The surface covered in this nanobody design run was a patch of β-strands and adjoining loops on a bacterial HigB family toxin, from a type II toxin-antitoxin system. The sequence used may represent just one domain of the protein. All structures and binding effects described here were inferred by computation, not observed in experiments.

Target sequence: MRIIAKRTIREFWESHPDAESALREWYVEVAREDWSTPAELIRRYPGSSIVGSDRAVFRIRGNNYRLVVRIFYPARTVYIRFVGTHAQYNRINAEEV

Starting nanobody (VHH): QVQLVESGGGLVQAGGSLRLSCAASGSIFDIEIMGWYRQAPGKQRELVAAIVDKDRTYYADSVKGRFTLSRDNAKNTVYLQMNSLKPEDTAVYYCNVVGTKNYWGQGTQVTVSS

Predicted complex (target, then binder):
């Protein structure tokens, strides 16, 4: 998958150093994936959730952090929409970020 | 905030050409995807062509080599040039703009007669 943009998660782990290893690993793994459907995403990351028609929520470092993305499957592109603590995630609408 | 106005549809004979236009207004700075979908009667809506990240263009296999998607930033307009039209291209064509929200045009009818 093409990921837009690594800067968003890098800026987050610079202020949350305990997220760095998990976010780096997520980035490298997803960059090697070739998802054409939400079912393929869930098969790879069973702990993730599909939200709306084109969004997914990943668990980062267990339940500590949430990563929300929008996915355009035809172009294999992942847009990072939100990264934050579980508490910050509870205050947003994952379909609107 | 974003308003989409589609034009350029109509009736054309097979082998003919049409140029669809979609004028986008409002705040377009956060737009990630711009493109065209189509829906034939009794069928699901399908992606025809999209500009992704302002620099990558996707085409459905059924339209590759016949359709060209382009953008005029000065006029905030996206165009679909449709050449070598076939009866199976008959559908309502929808402009689509995706950013934080997903916006759709009203649709424009394209009818290709044999």

Residues were numbered sequentially along each chain, without an antibody numbering scheme. A script chose the substitutions, all in the binder, and each candidate was built on and compared with the baseline, the best design up to that point. The starting nanobody had no reliable pose on the toxin, so its residues had no assignable contacts.

The first candidate carried Val52Ile in CDR2. The predicted verdict was a roughly equivalent binder. Isoleucine added one carbon to an already branched, hydrophobic side chain, and the pose remained uncertain.

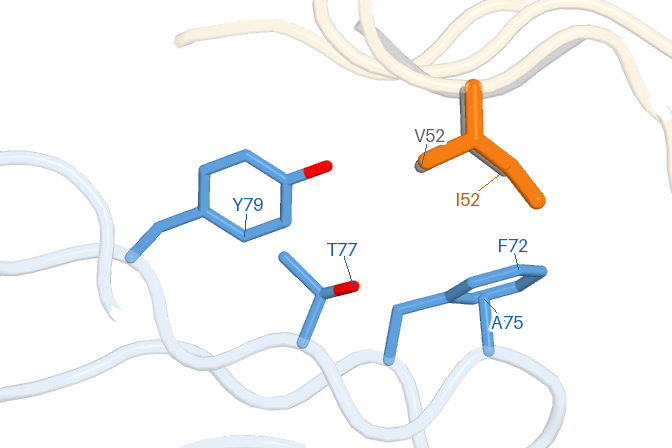
Val52Ile with target Phe72, Ala75, Thr77 and Tyr79, showing the old side chain in gray, the new one in orange and target residues in blue. The close-ups each come from a single predicted structure, whose polar contacts are dashed; the description keeps to bonds found in a majority of the models.

Lys54Asp reversed a charge in the binder's CDR2. With it in place, modelled binding was weaker than for the baseline. Neither version had a dependable pose, so contacts offered no explanation.

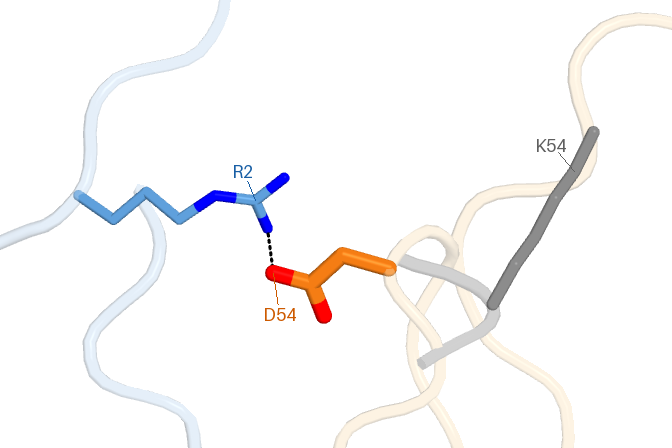
Lys54Asp and target Arg2, with the old binder overlaid on the new pose.

Val52Ile was next paired with Thr100Pro in CDR3. Incorporating both was predicted to reduce affinity, and the pose stayed unresolved. Because Val52Ile alone had made little difference, proline was the likelier cause, perhaps through the constraint its ring placed on the loop.

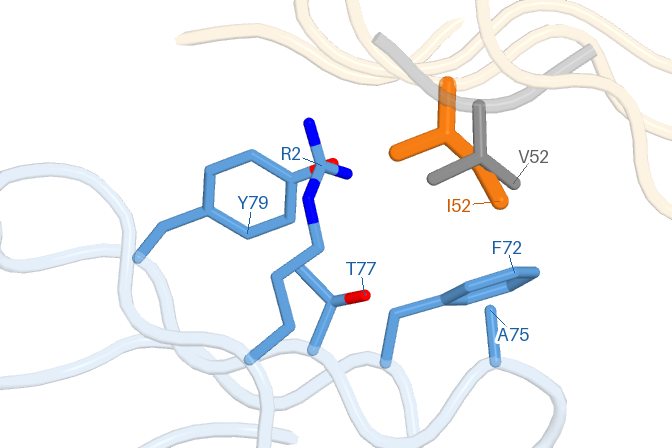
Val52Ile with target Arg2, Phe72, Ala75, Thr77 and Tyr79.

Arg56Asp replaced a long, positive CDR2 side chain with a short, negative one. The computed verdict was an impaired binder. No clear pose emerged to show whether charge or reach mattered.

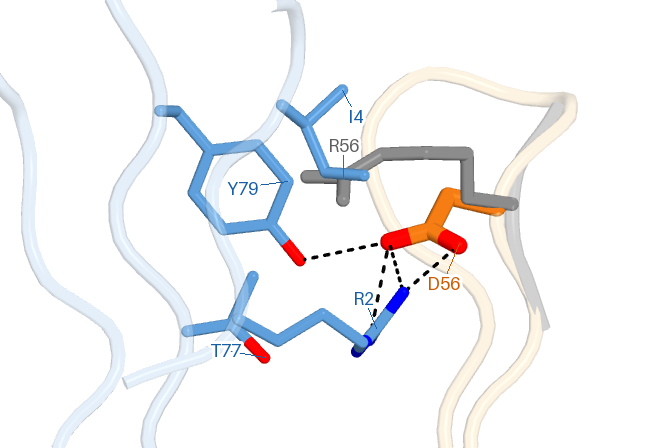
Arg56Asp with target Arg2, Ile4, Thr77 and Tyr79, the old binder overlaid on the new pose.

Glu32Ile in CDR1 and Arg56Trp in CDR2 exchanged charged residues for hydrophobic ones. With both present, predicted binding was weaker than for the baseline. The candidate had no settled pose, and the two effects could not be separated.

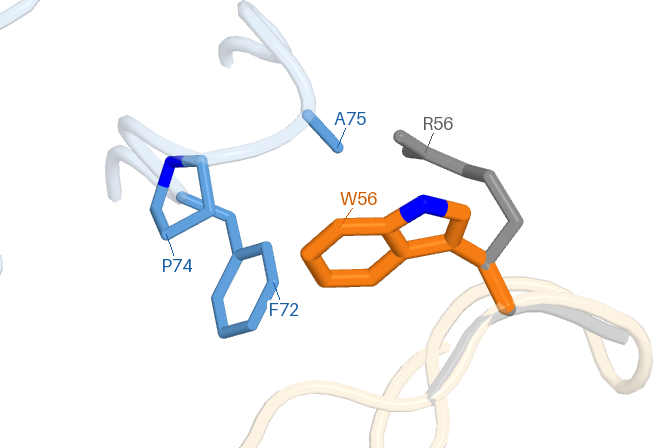
Arg56Trp with target Phe72, Pro74 and Ala75.

Ala50Tyr and Tyr58Lys added an aromatic ring at one CDR2 position and traded one for a positive charge at another. Together they were expected to lower affinity. The binder's placement remained uncertain, leaving the cause unknown.

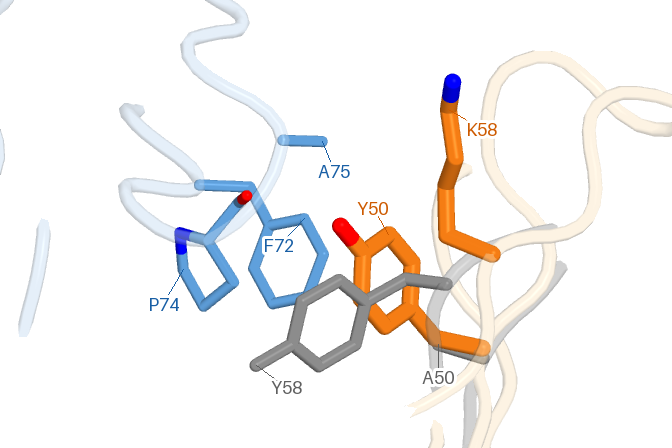
Ala50Tyr and Tyr58Lys with target Phe72, Pro74 and Ala75.

Arg56Gln kept a polar side chain in CDR2 but removed its charge. The models judged this an impaired binder, again without a trustworthy pose. Since both aspartate and glutamine had fallen short, arginine's length or its guanidinium group may have been useful here.

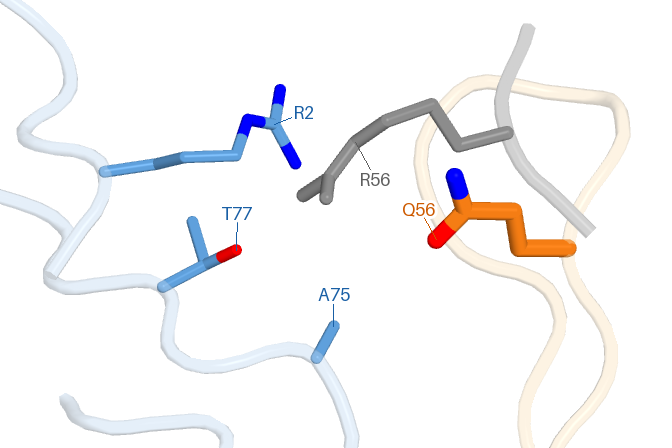
Arg56Gln with target Arg2, Ala75 and Thr77.

Gly99Tyr put a large ring where CDR3 had no side chain. Binding was computed to be weaker than for the baseline. The ring's bulk may have been hard to accommodate, though there was no firm pose against which to check this.

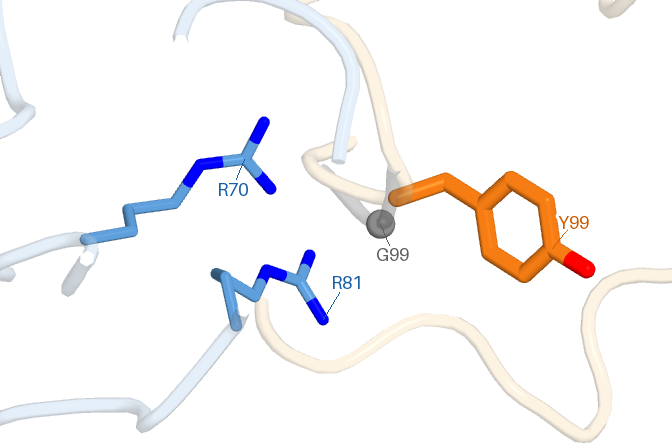
Gly99Tyr with target Arg70 and Arg81.

Another candidate combined Gly99Tyr with Asp55Asn, which neutralized a charge in the binder's CDR2. The pair was predicted to reduce affinity, and the pose was still undefined. Tyrosine alone had already been unfavorable, so this said little about the asparagine.

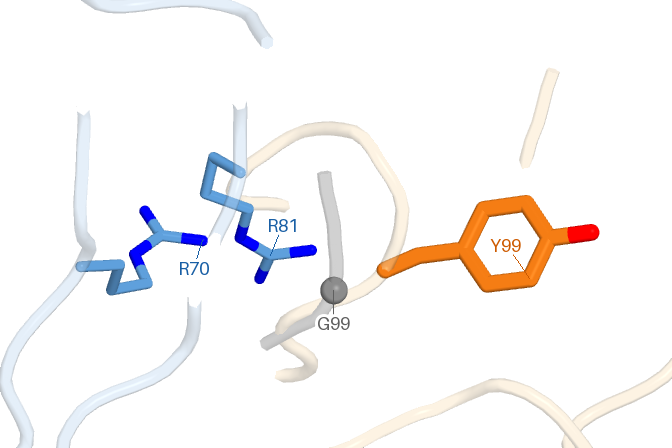
Gly99Tyr with target Arg70 and Arg81.

Asp53Phe and Tyr58Ile made CDR2 more hydrophobic. The predicted verdict was an approximately equivalent binder, and the starting sequence remained the baseline. No reliable pose appeared, and the substitutions could have been either individually neutral or mutually offsetting.

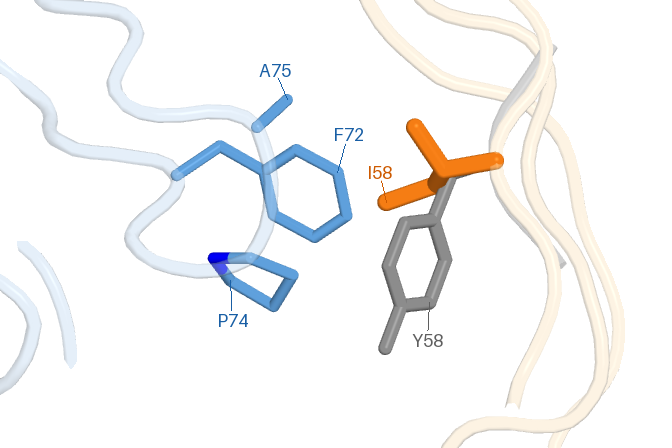
Tyr58Ile with target Phe72, Pro74 and Ala75.

Ile33Arg replaced a branched hydrophobic residue in CDR1, which had no assignable partner, with a long, charged one. Modelled binding was far stronger than for the baseline, and the substitution was carried forward. The nanobody now had a defined pose, with its Arg33 packed against the target's Phe72. Arginine can lie against an aromatic ring using both its carbon chain and its flat guanidinium group, which may have helped seat the binder. It also came close to the target's Arg70, a meeting of like charges, so the contacts only partly explained so large a gain.

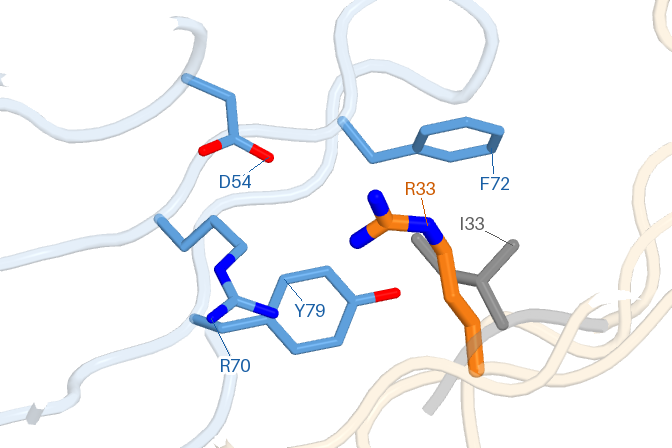
Ile33Arg with target Asp54, Arg70, Phe72 and Tyr79.

Gly99Glu and Thr100Ser changed neighboring CDR3 residues. Both old residues had hydrogen-bonded through their backbones to the target's Arg70, and Thr100 had also bonded to the target's Arg81. Incorporating the pair was predicted to boost affinity, and this candidate became the baseline, retaining Arg33.

The backbone bonds to Arg70 persisted, while Ser100 gained a backbone bond to the target's Arg55 and no longer bonded to Arg81. The smaller serine may have let the loop settle differently. Glutamate may have suited the positively charged surroundings, although it showed no salt bridge. Neither substitution was tested alone, so the credit belonged to the pair.

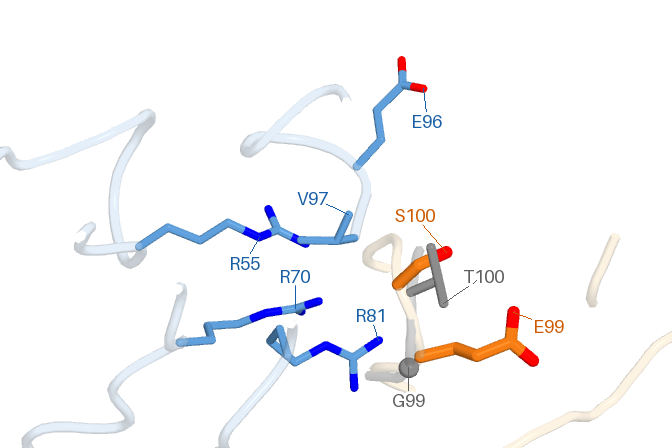
Gly99Glu and Thr100Ser with target Arg55, Arg70, Arg81, Glu96 and Val97.

Asp30Gln and Glu32Phe removed negative charges from CDR1. Asp30 had made no consistent contact, whereas Glu32 had packed against the target's Arg70 and Tyr79 and formed salt bridges with its Arg70 and Arg81. The computed verdict was a severely impaired binder. The pose became unreliable, plausibly because phenylalanine could not pair with those arginines, although a contribution from Asp30Gln could not be excluded.

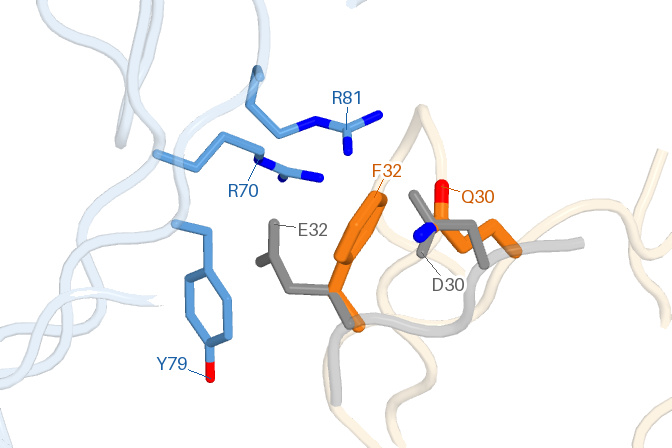
Glu32Phe and Asp30Gln with target Arg70, Tyr79 and Arg81.

Ser100Gly removed the side chain from a CDR3 residue whose backbone had bonded to the target's Arg55 and Arg70. With glycine in place, predicted binding was far weaker than for the baseline, and no dependable pose remained. Glycine could in principle have made the same backbone bonds, so the contacts alone did not explain the loss. Its flexibility may have left the loop less able to hold the required shape.

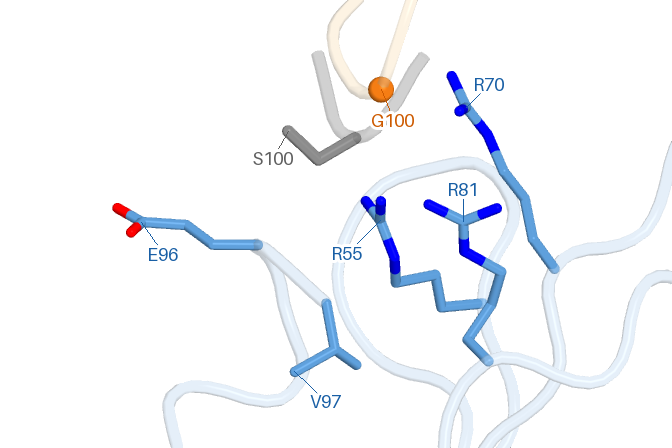
Ser100Gly with target Arg55, Arg70, Arg81, Glu96 and Val97.

Arg33Leu in CDR1 was combined with Ala50Ile in CDR2. Both old residues had rested against the target's Phe72, and Arg33 had also packed against its Tyr79 and lain near its Arg70. The pair was expected to reduce affinity sharply, and the defined pose was lost. Leucine resembled the original isoleucine at position 33 and may have undone the earlier gain, while the larger residue at position 50 may have crowded Phe72. The candidate could not distinguish these possibilities.

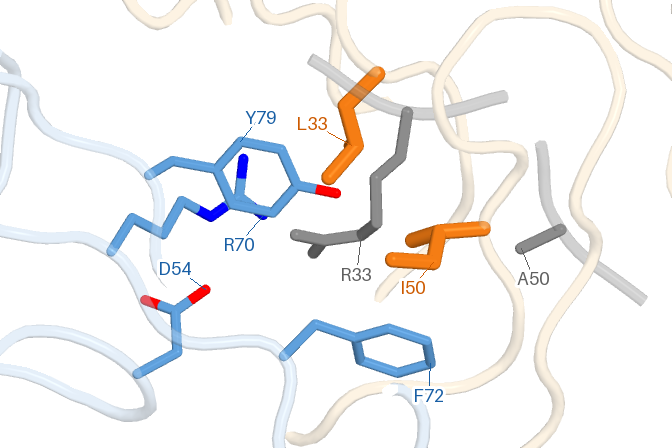
Arg33Leu and Ala50Ile with target Asp54, Arg70, Phe72 and Tyr79.

Glu32Tyr in CDR1 came with Lys101Glu in CDR3. Glu32 had supplied the salt bridges to the target's Arg70 and Arg81, while Lys101 had only grazed Arg70. The predicted verdict was a greatly impaired binder, with no secure pose. As with phenylalanine, loss of the carboxylate at position 32 was a likely reason, and a new one at position 101 did not rescue the candidate. The effect of Lys101Glu alone remained unknown.

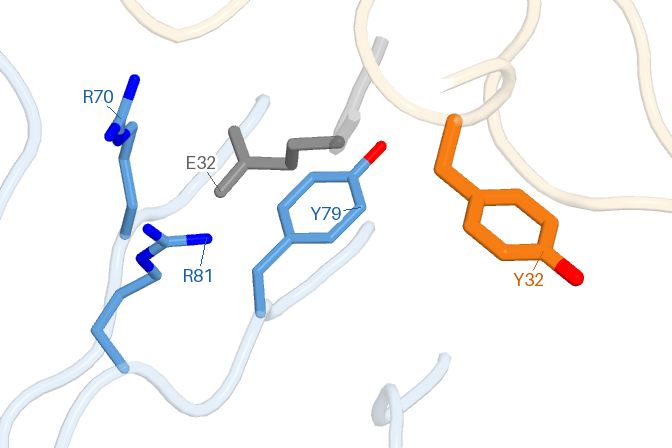
Glu32Tyr with target Arg70, Tyr79 and Arg81, the variant overlaid on the earlier design's pose.

Arg56Lys in CDR2 was paired with Ser100Asp in CDR3. Arg56 had packed against the target's Arg2, despite their like charges, and hydrogen-bonded to the target's Thr77 and Ala75 backbone. Ser100 had made backbone bonds to the target's Arg55 and Arg70. With both substitutions, modelled binding was far weaker than for the baseline.

Lys56 still lay against Arg2 but lacked arginine's hydrogen bonds, and Asp100 kept the bond to Arg70 but not to Arg55. The binder's Arg33 also lost its packing against the target's Tyr79. Either substitution could have driven the decline, but the missing bonds at position 56 suggested that positive charge was no replacement for a guanidinium group.

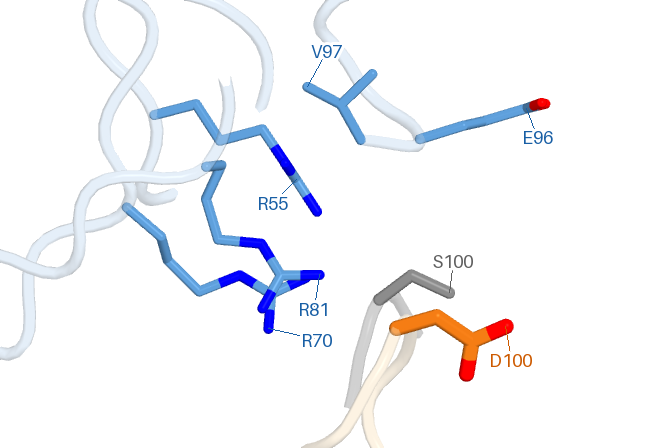
Ser100Asp with target Arg55, Arg70, Arg81, Glu96 and Val97.

Arg33Tyr and Arg56Pro replaced the CDR1 arginine that had packed against the target's Phe72 and Tyr79 and the CDR2 arginine that had engaged its Arg2, Ala75 and Thr77. Incorporating them was predicted to cut affinity steeply, and the pose was no longer reliable. Proline could not have supplied arginine's side-chain hydrogen bonds and may have distorted CDR2, so the result did not establish how tyrosine alone would fare.

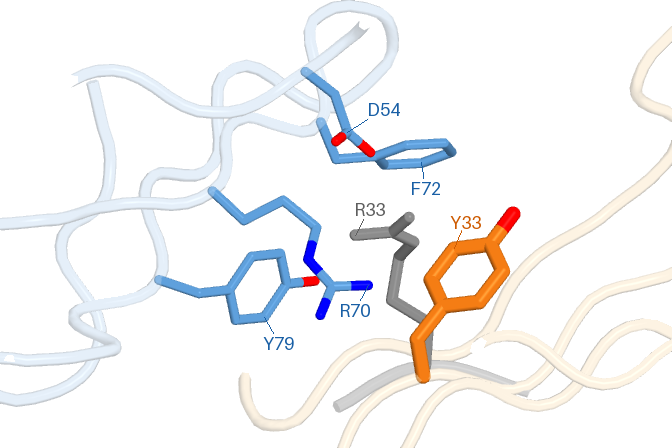
Arg33Tyr with target Asp54, Arg70, Phe72 and Tyr79, the variant overlaid on the earlier design's pose.

The best design overall carried Ile33Arg, Gly99Glu and Thr100Ser. It was predicted to bind far better than the starting nanobody, with an interface modelled at moderate confidence.

Final sequence: QVQLVESGGGLVQAGGSLRLSCAASGSIFDIERMGWYRQAPGKQRELVAAIVDKDRTYYADSVKGRFTLSRDNAKNTVYLQMNSLKPEDTAVYYCNVVESKNYWGQGTQVTVSS

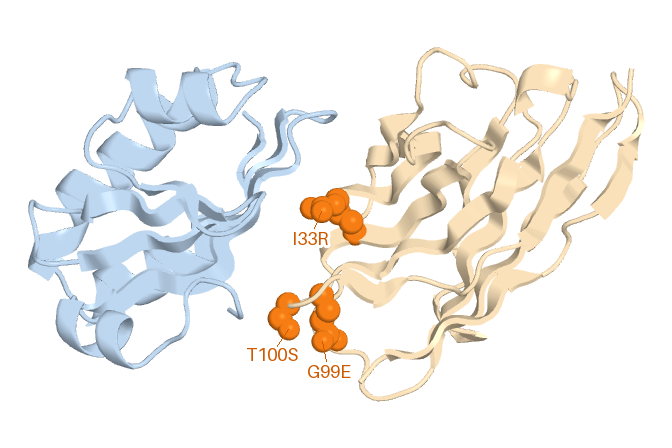
The whole final complex, with the target in pale blue, the binder in pale orange and side chains that differ from the start as orange spheres.

The predictions favored a binder that engaged both the target's aromatic residues and its arginines. In CDR1, this meant arginine at position 33 against the target's Phe72 and Tyr79, the only single substitution to bring a gain, and an acidic residue at position 32 to pair with its Arg70 and Arg81. In CDR3, Glu99 with a small, polar Ser100 was preferred, presenting backbone hydrogen bonds to the target's Arg70 and Arg55. In CDR2, arginine was favored at position 56, where it reached the target's Ala75 and Thr77.

Framework Leu47 and CDR2 residues Ala50, Val52 and Tyr58 provided hydrophobic cover over the target's Phe72, Pro74 and Ala75. The binder's Val52 backbone also bonded to the target's Tyr79, and its Asp53 rested against the target's Ile4. The side-chain needs of these positions were less well tested.

The predictions argued against glycine at binder position 100, tyrosine at 99 and replacing Arg56. On the weaker evidence of paired substitutions, they also disfavored losing Glu32, enlarging Ala50 and placing proline or aspartate at 100. Charge matching alone was a poor guide, since the favored Arg33 and Arg56 both sat close to arginines of the target.